The surface that the binder covered on its target, a bacterial MBL fold metallo-hydrolase, was largely nonpolar: a helical stretch rich in leucine, bordered by proline-rich loops, with a few charged and polar groups among them. The binder was a 70-residue minibinder of three helices, the second of which lay across this surface. All structures and changes in binding were computational predictions, untested by measurement.

Target sequence: MKTATRPLIHRLVVGPLQANCYVAACPRTREAAIVDPGGDADRIAARVLEEGLRPRCIVNTHAHPDHAGANAALKARFGVPVLMHRAEAAMLRHAEPLLQRLGLPFEPPPPPDALLEDGDAIAPGEIVFRVVHTPGHSPGGICLLHDLSSPPILLSGDTLFAGSVGRTDLPGGSQEALEASIRDRILPLPDETLLLPGHGPETTLGRERNSNPYLRL

Starting binder sequence: MKYMKKALELINKEFGDIDVDNTEFDLPEDVEDEIIDFAFYFVIQVYEAYKDKKELLKPLIEKLKELAKR

Predicted starting complex, target first:
Amino acid sequence: MKTATRPLIHRLVVGPLQANCYVAACPRTREAAIVDPGGDADRIAARVLEEGLRPRCIVNTHAHPDHAGANAALKARFGVPVLMHRAEAAMLRHAEPLLQRLGLPFEPPPPPDALLEDGDAIAPGEIVFRVVHTPGHSPGGICLLHDLSSPPILLSGDTLFAGSVGRTDLPGGSQEALEASIRDRILPLPDETLLLPGHGPETTLGRERNSNPYLRL
Amino acid sequence: MKYMKKALELINKEFGDIDVDNTEFDLPEDVEDEIIDFAFYFVIQVYEAYKDKKELLKPLIEKLKELAKR
């Protein structure tokens, strides 16, 4: 029986590309992870404060601008570390000096303060998410899995959406890697797994298994 | 580089005053091509996200023009 504390998840649709930012909070301690703050930093910060939350980290499922665009502002605002997968961090670290010269309408994402690997835990307060490395949309793309309460929750980033999958034609992308990630790491999860994607509406793995045209193998 | 070429085309679309085939960006020589292409992919995605809010794109486009030396 799964008896672990279940996260409270606040979704905000942010930025002009309407990416989903998730604030995953422990109901007992009010500690939180801010996942993929892609824009609208003031609106995200206001929600965190309105809900009485104590952010402990920023986590990026990947470093594309619509998921990381508010990293700098929220790191400065809350004094919390930014976490991302080692492979994603490497690409961003080397690009960051050039990004600083390009006149972006937001502060470019800083290099992360800590690197994640497959199987790592992110545990604000009493809630636990496990890092699942799912390359394909990007080289360091991850999902965050909570499976210690029922139904499981998967923050799927841009790996799997309601009715679609992440594109793979961008630098560092790979269709073979994405297909392997979904087949080997996502499809084995229970049908009732709640999918909270980086764009668009929530869904379940069972629904996507049955009706997502990119999964009908 | 795919996204560097797209950035030149974007400058030409917005201003109509460069020869895309004869213009290059003034870039650091010690940065690998894959990293440069990722940075320009980032730029193209930001441009597409903000294309209906041109005032926010003005610094981006001006910086791209400054880097685009002929």

At the outset, the binder's Glu34, Ile35, Phe38 and Ala39 met the target's helical stretch from Met91 to Leu98. Tyr41 and Phe42 occupied the middle of the interface, and Val46, Ala49 and Tyr50 reached the target's loops. Each candidate carried replacements in the binder and was compared with the template, the leading design at that point.

## Candidate 1: position 50

With Tyr50→Trp, late in the second helix, the candidate outperformed the starting design in silico and became the template. Both rings rested against the target's Pro16 and Pro105, while binder Glu34 and Ile35 gained contact with target Pro171. Proline rings stack well against aromatic faces, and the indole may have suited this pair better than the phenol.

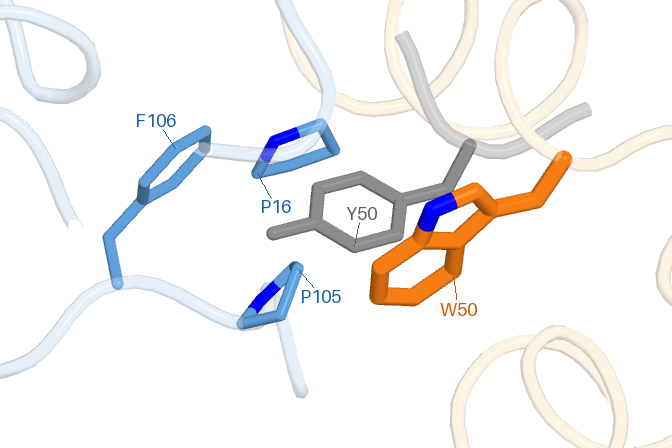
Binder Tyr50→Trp beside target Pro16, Pro105 and Phe106, with the old side chain gray, the new one orange and target residues blue. Dashes in these pictures mark polar contacts in a single prediction; the text counts only contacts that most of the models share.

## Candidate 2: positions 34, 41, 60 and 67

The combination of Glu34→Arg, Tyr41→Thr, Leu60→Lys and Leu67→Val underperformed by a wide margin in silico and was discarded. It could not be placed reliably on the target. In the template, Tyr41 had hydrogen-bonded to target Arg167, and the two third-helix leucines had covered target Leu104 and Leu102. Shortening or charging these side chains plausibly weakened the fit, though no single replacement could be blamed.

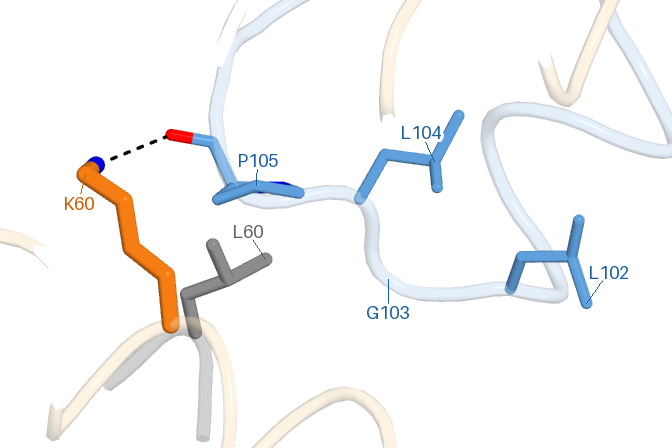
Binder Leu60→Lys near target Leu102, Gly103, Leu104 and Pro105.

## Candidate 3: positions 34, 35, 41 and 42

Glu34→Leu, Ile35→Thr, Tyr41→Lys and Phe42→Leu together fell far short of the template in silico. No dependable binding geometry emerged. The binder gave up the Phe42 ring that had sat among target Leu17, His64, Pro65 and Leu104, and gained a positive charge where Tyr41 had met target Arg167. Either change may have contributed.

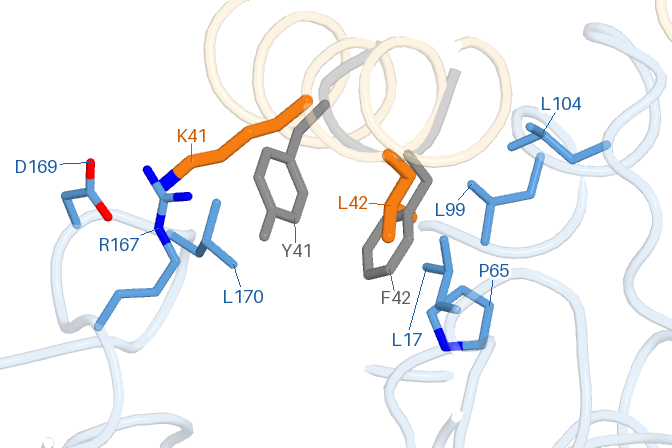
Binder Phe42→Leu and Tyr41→Lys, overlaid on the template's pose, with target Leu17, Pro65, Leu99, Leu104, Arg167 and Leu170.

## Candidate 4: position 35

Ile35→Tyr performed on a par with the template in silico and was not adopted. Isoleucine had touched target His94, Ala95 and Pro171; tyrosine exchanged Ala95 for Met91. This second-helix site apparently accepted either a branched aliphatic group or an aromatic ring.

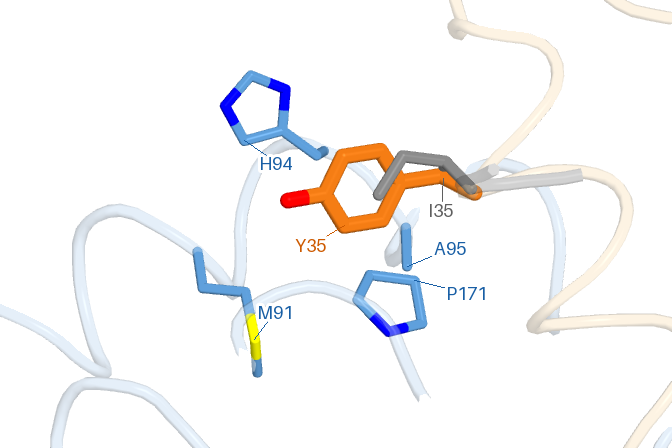
Binder Ile35→Tyr with target Met91, His94, Ala95 and Pro171.

## Candidate 5: positions 39, 41 and 67

A candidate bearing Ala39→Gly, Tyr41→Lys and Leu67→His underperformed heavily in silico, leaving the template unchanged. Its position on the target was uncertain. Glycine removed the methyl group that had met target Leu98 and tends to destabilize helices, lysine risked repulsion from target Arg167, and histidine brought polarity to a site that had faced target Leu102. Their effects could not be separated.

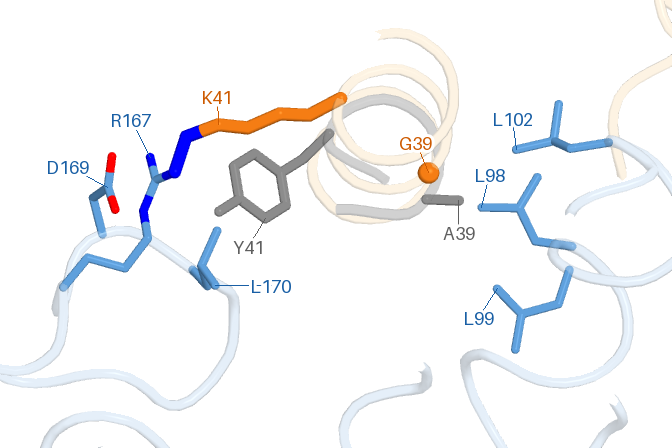
Binder Ala39→Gly and Tyr41→Lys with target Leu98, Leu99, Leu102, Arg167, Asp169 and Leu170.

## Candidate 6: position 42

In silico, Phe42→Tyr roughly matched the template, which stayed in place. The ring still lay against target Leu17 and Pro65, traded Leu104 for Phe106, and now formed hydrogen bonds to target His64 and Asp66. Binder Ile35 lost touch with target Pro171. The new bonds may only have repaid the cost of stripping water from the polar groups.

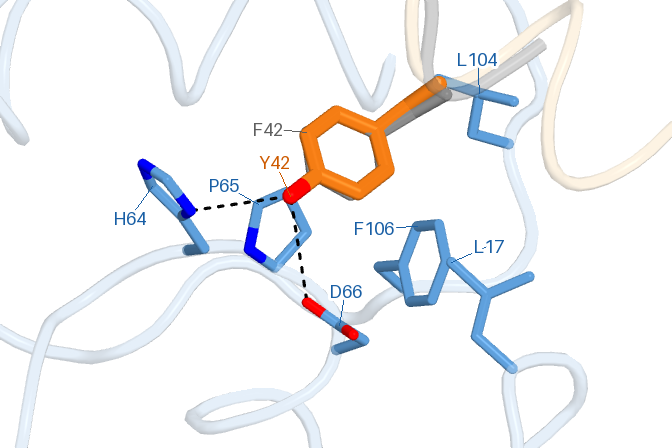
Binder Phe42→Tyr among target Leu17, His64, Pro65, Asp66, Leu104 and Phe106.

## Candidate 7: positions 27, 41, 49 and 60

Leu27→Phe, Tyr41→Phe, Ala49→Asp and Leu60→Ile produced a candidate that greatly underperformed in silico and was set aside. The model gave it no trustworthy placement. Phe41 lacked the hydroxyl that had bonded to target Arg167, and Asp49 put a charge where alanine had rested on target Pro16. The loop residue Leu27 had only grazed target Leu98 and Arg101, and Leu60 had met target Leu104. The cause remained unresolved.

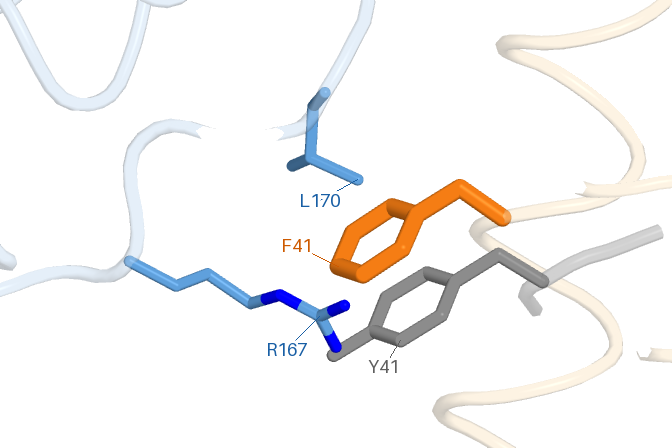
Binder Tyr41→Phe beside target Arg167 and Leu170.

## Candidate 8: position 41

Tyr41→Met left performance in silico essentially unchanged and was not retained. Methionine gave up the hydrogen bond to target Arg167 and settled against target His64, Leu170 and Pro171. Tyr3, in the binder's first helix, also left Arg167, bonding to the backbone of target Asp169 and touching Leu170 and Pro171. The bonds to Arg167 therefore seemed dispensable when other contacts took their place.

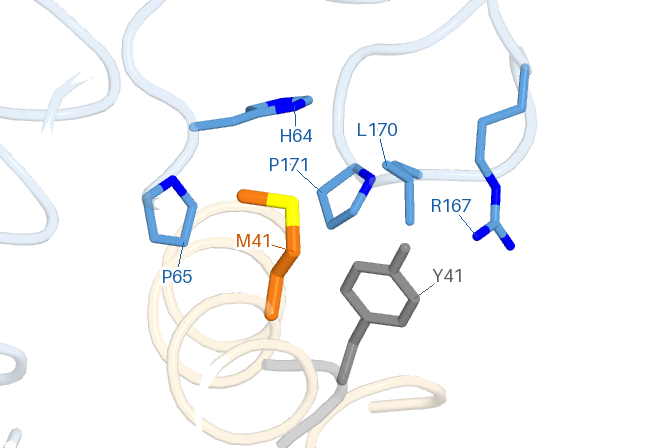
Binder Tyr41→Met with target His64, Pro65, Arg167, Leu170 and Pro171.

## Candidate 9: positions 3, 42, 46 and 50

With Tyr3→Asn, Phe42→His, Val46→Phe and Trp50→Tyr, the candidate severely underperformed the template in silico and was dropped. Its docking was too uncertain to read new contacts. Histidine made the central ring smaller and more polar, while phenylalanine may have crowded the spot where valine had fitted against target Leu104, Pro105 and Phe106. The other replacements removed Tyr3, the partner of target Arg167, and undid the earlier change at position 50.

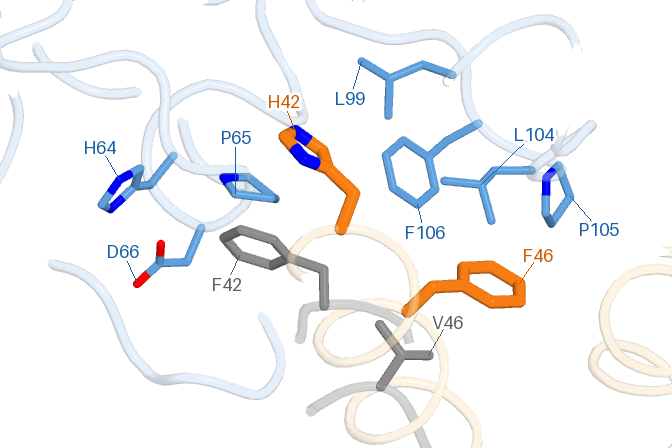
Binder Phe42→His and Val46→Phe with target His64, Pro65, Asp66, Leu99, Leu104, Pro105 and Phe106.

## Candidate 10: positions 41, 49 and 63

Tyr41→Gly, Ala49→Ser and Lys63→Asp led to marked underperformance in silico, and the template was kept. Gly41 scarcely reached target Pro171, leaving the former contacts with Arg167 and Leu170 unreplaced. Ser49 shifted from target Pro16 to Leu17, and Asp63, in the third helix, added a hydrogen bond to the backbone of target Gly103. That bond evidently did not offset the losses, of which the emptied position 41 was a likely one.

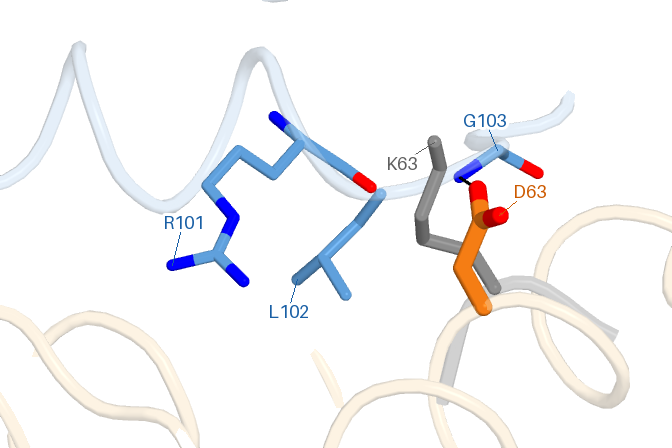
Binder Lys63→Asp, with the template overlaid on the new pose, near target Arg101, Leu102 and Gly103.

## Candidate 11: positions 35, 41, 42 and 45

Combining Ile35→Tyr, Tyr41→Met, Phe42→Tyr and Gln45→Met gave a candidate that outperformed the template in silico and succeeded it. Tyr35 lay against target Met91 and His94, and Met41 against His64, Leu170 and Pro171. Tyr42 now hydrogen-bonded to the backbone of target Ala63, its ring surrounded by Pro65, Leu99, Leu104, Phe106 and Pro109. Met45 kept glutamine's contact with target Leu17 and added Pro65.

The first three replacements had each been neutral alone. The gain could thus have come from the more hydrophobic residue at position 45, which was not tested separately, or from neighboring side chains fitting better together.

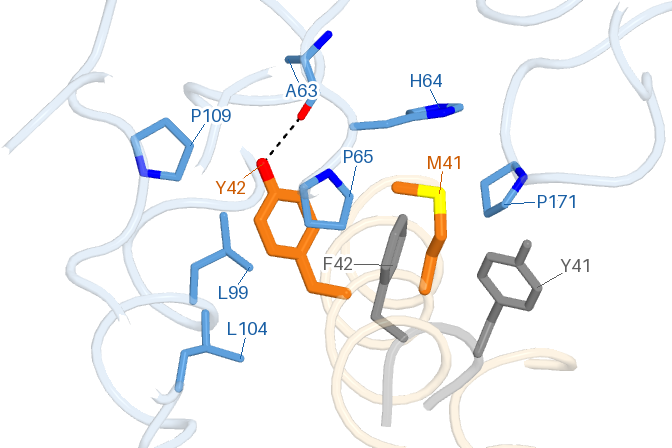
Binder Phe42→Tyr and Tyr41→Met with target Ala63, His64, Pro65, Leu99, Leu104, Pro109 and Pro171.

## Candidate 12: positions 34, 37 and 50

Glu34→Ile, Asp37→Glu and Trp50→Phe jointly outperformed the template in silico, and all were carried forward. Ile34 offered target Met91 a nonpolar partner in place of an acid, and Glu37 kept the contact with target Pro171. Phe50 still spanned target Pro16 and Pro105 but no longer reached Phe106. Binder Lys2 formed a salt bridge with target Asp169, as Tyr3 lost its bond to that residue's backbone. Credit could not be divided, but tryptophan was evidently not required at position 50.

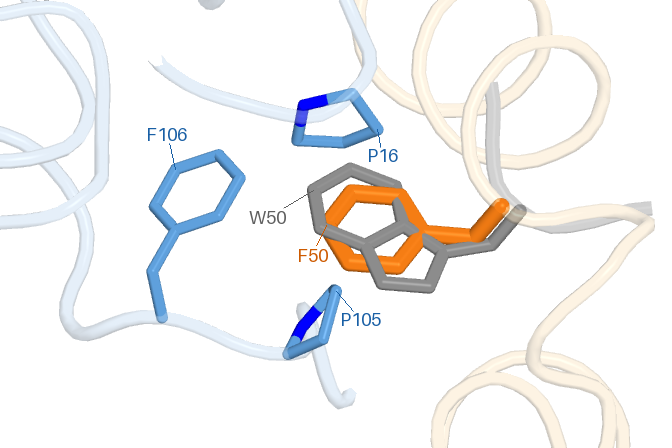
Binder Trp50→Phe beside target Pro16, Pro105 and Phe106.

## Candidate 13: position 35

The single replacement Tyr35→Gln underperformed sharply in silico and was rejected. Glutamine touched the same target residues, Met91 and His94, so contact partners alone did not explain the drop. Since isoleucine and tyrosine had both served here, the site probably needed a substantial nonpolar surface, which a flexible amide supplies poorly.

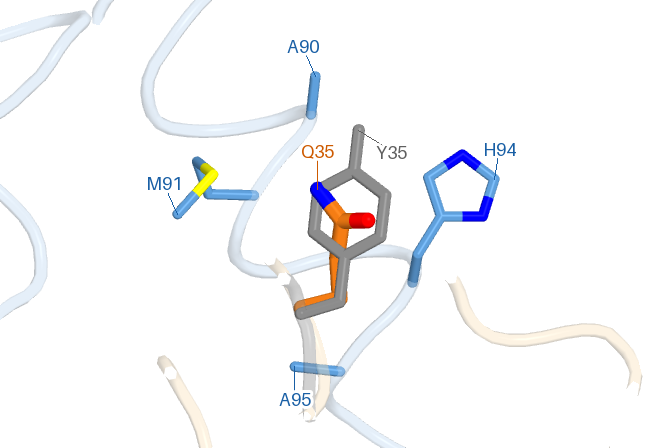
Binder Tyr35→Gln with target Ala90, Met91, His94 and Ala95.

## Candidate 14: position 61

Ile61→Gly, in the third helix, came out about level with the template in silico and was not taken up. Neither residue made lasting contact with the target, which fitted the neutral outcome. At target Asp169, the salt bridge from binder Lys2 gave way to the backbone bond from Tyr3, suggesting that these arrangements were interchangeable.

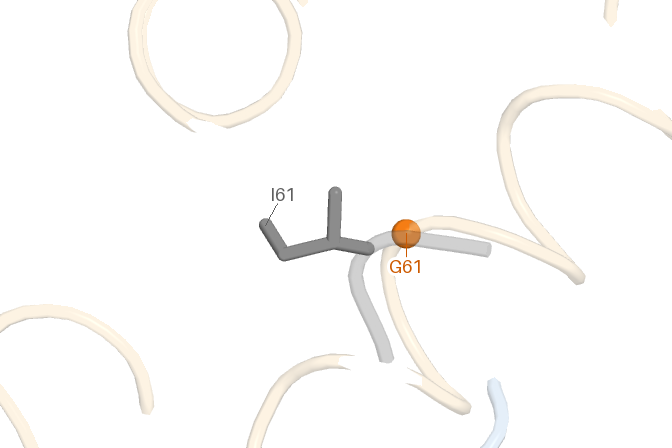
Binder Ile61→Gly, with no target residue near enough to be drawn.

## Candidate 15: positions 34, 35 and 38

Far weaker performance in silico followed Ile34→Leu, Tyr35→Val and Phe38→Arg, so the template stood. Phe38 had nestled among target Ala63, Met91, Leu92 and Ala95, whereas arginine met only His94. The binder shifted, positions 34 and 35 both lost target Met91, and Asp30 replaced Asp26 as the binder's salt-bridge partner for target Arg101. A charged group unsuited to the nonpolar pocket was a plausible cause, although it was not isolated.

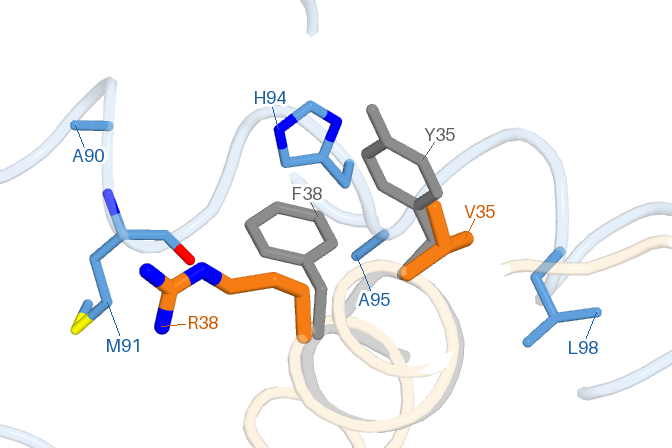
Binder Phe38→Arg and Tyr35→Val, with the template overlaid on the new pose, near target Ala90, Met91, His94, Ala95 and Leu98.

## Candidate 16: positions 6, 38, 42 and 67

The set Lys6→Glu, Phe38→Tyr, Tyr42→Met and Leu67→Ala underperformed substantially in silico and was not kept. Met42 retained target Pro65, Leu99 and Pro109 but lost His64, Phe106 and the bond to the Ala63 backbone. Tyr38 also lost target Ala63. Position 6 stayed clear of the target, and Ala67 still touched target Leu102. The thinner contacts at positions 38 and 42 offered the readiest explanation, though not a proven one.

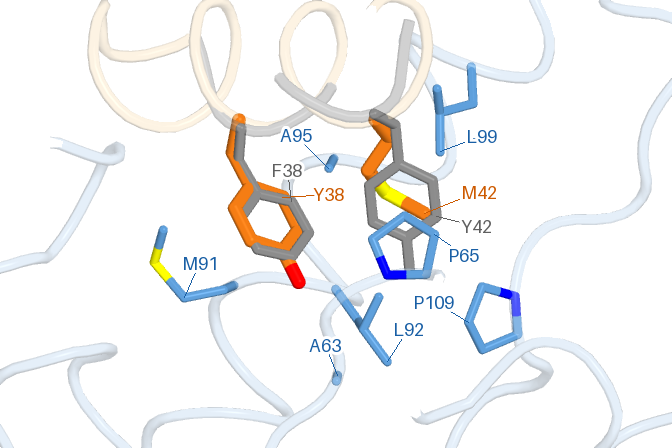
Binder Tyr42→Met and Phe38→Tyr with target Ala63, Pro65, Met91, Leu92, Ala95, Leu99 and Pro109.

## The resulting design

Candidate 12 was the best overall. It far outperformed the starting design in silico, with a confidently predicted interface. It differed from the start by Glu34→Ile, Ile35→Tyr, Asp37→Glu, Tyr41→Met, Phe42→Tyr, Gln45→Met and Tyr50→Phe, all in the second helix.

Final binder sequence: MKYMKKALELINKEFGDIDVDNTEFDLPEDVEDIYIEFAFMYVIMVYEAFKDKKELLKPLIEKLKELAKR

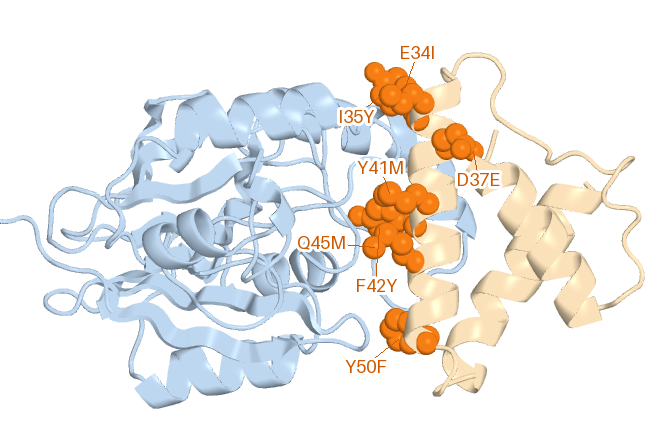
The final complex, with the target pale blue, the binder pale orange and side chains that differ from the start as orange spheres.

The predictions favored a continuous hydrophobic face on the binder's second helix. At its center were Phe38, against target Met91, Leu92 and Ala95, and an aromatic ring at position 42, beside target Pro65, with tyrosine able to add a hydrogen bond. Position 35 called for nonpolar bulk, as in tyrosine or isoleucine, and position 41 took methionine or tyrosine against target Leu170. Ile34 and Met45 belonged to winning combinations. Compact Ala39, Val46 and Ala49 and an aromatic residue at position 50 completed the face, while Leu60 and Lys63 covered target Leu102 and Gly103. Salt bridges to target Arg101 and Asp169 flanked this core, and the latter appeared optional.

The clearest thing to avoid was glutamine at position 35. The predictions also disfavored charged residues at positions 38, 41 and 49, glycine at 39 or 41, and leucine, histidine or methionine at 42, although these appeared only alongside other replacements. On this surface, the models favored keeping the nonpolar patches covered, and an added hydrogen bond did not by itself improve predicted binding.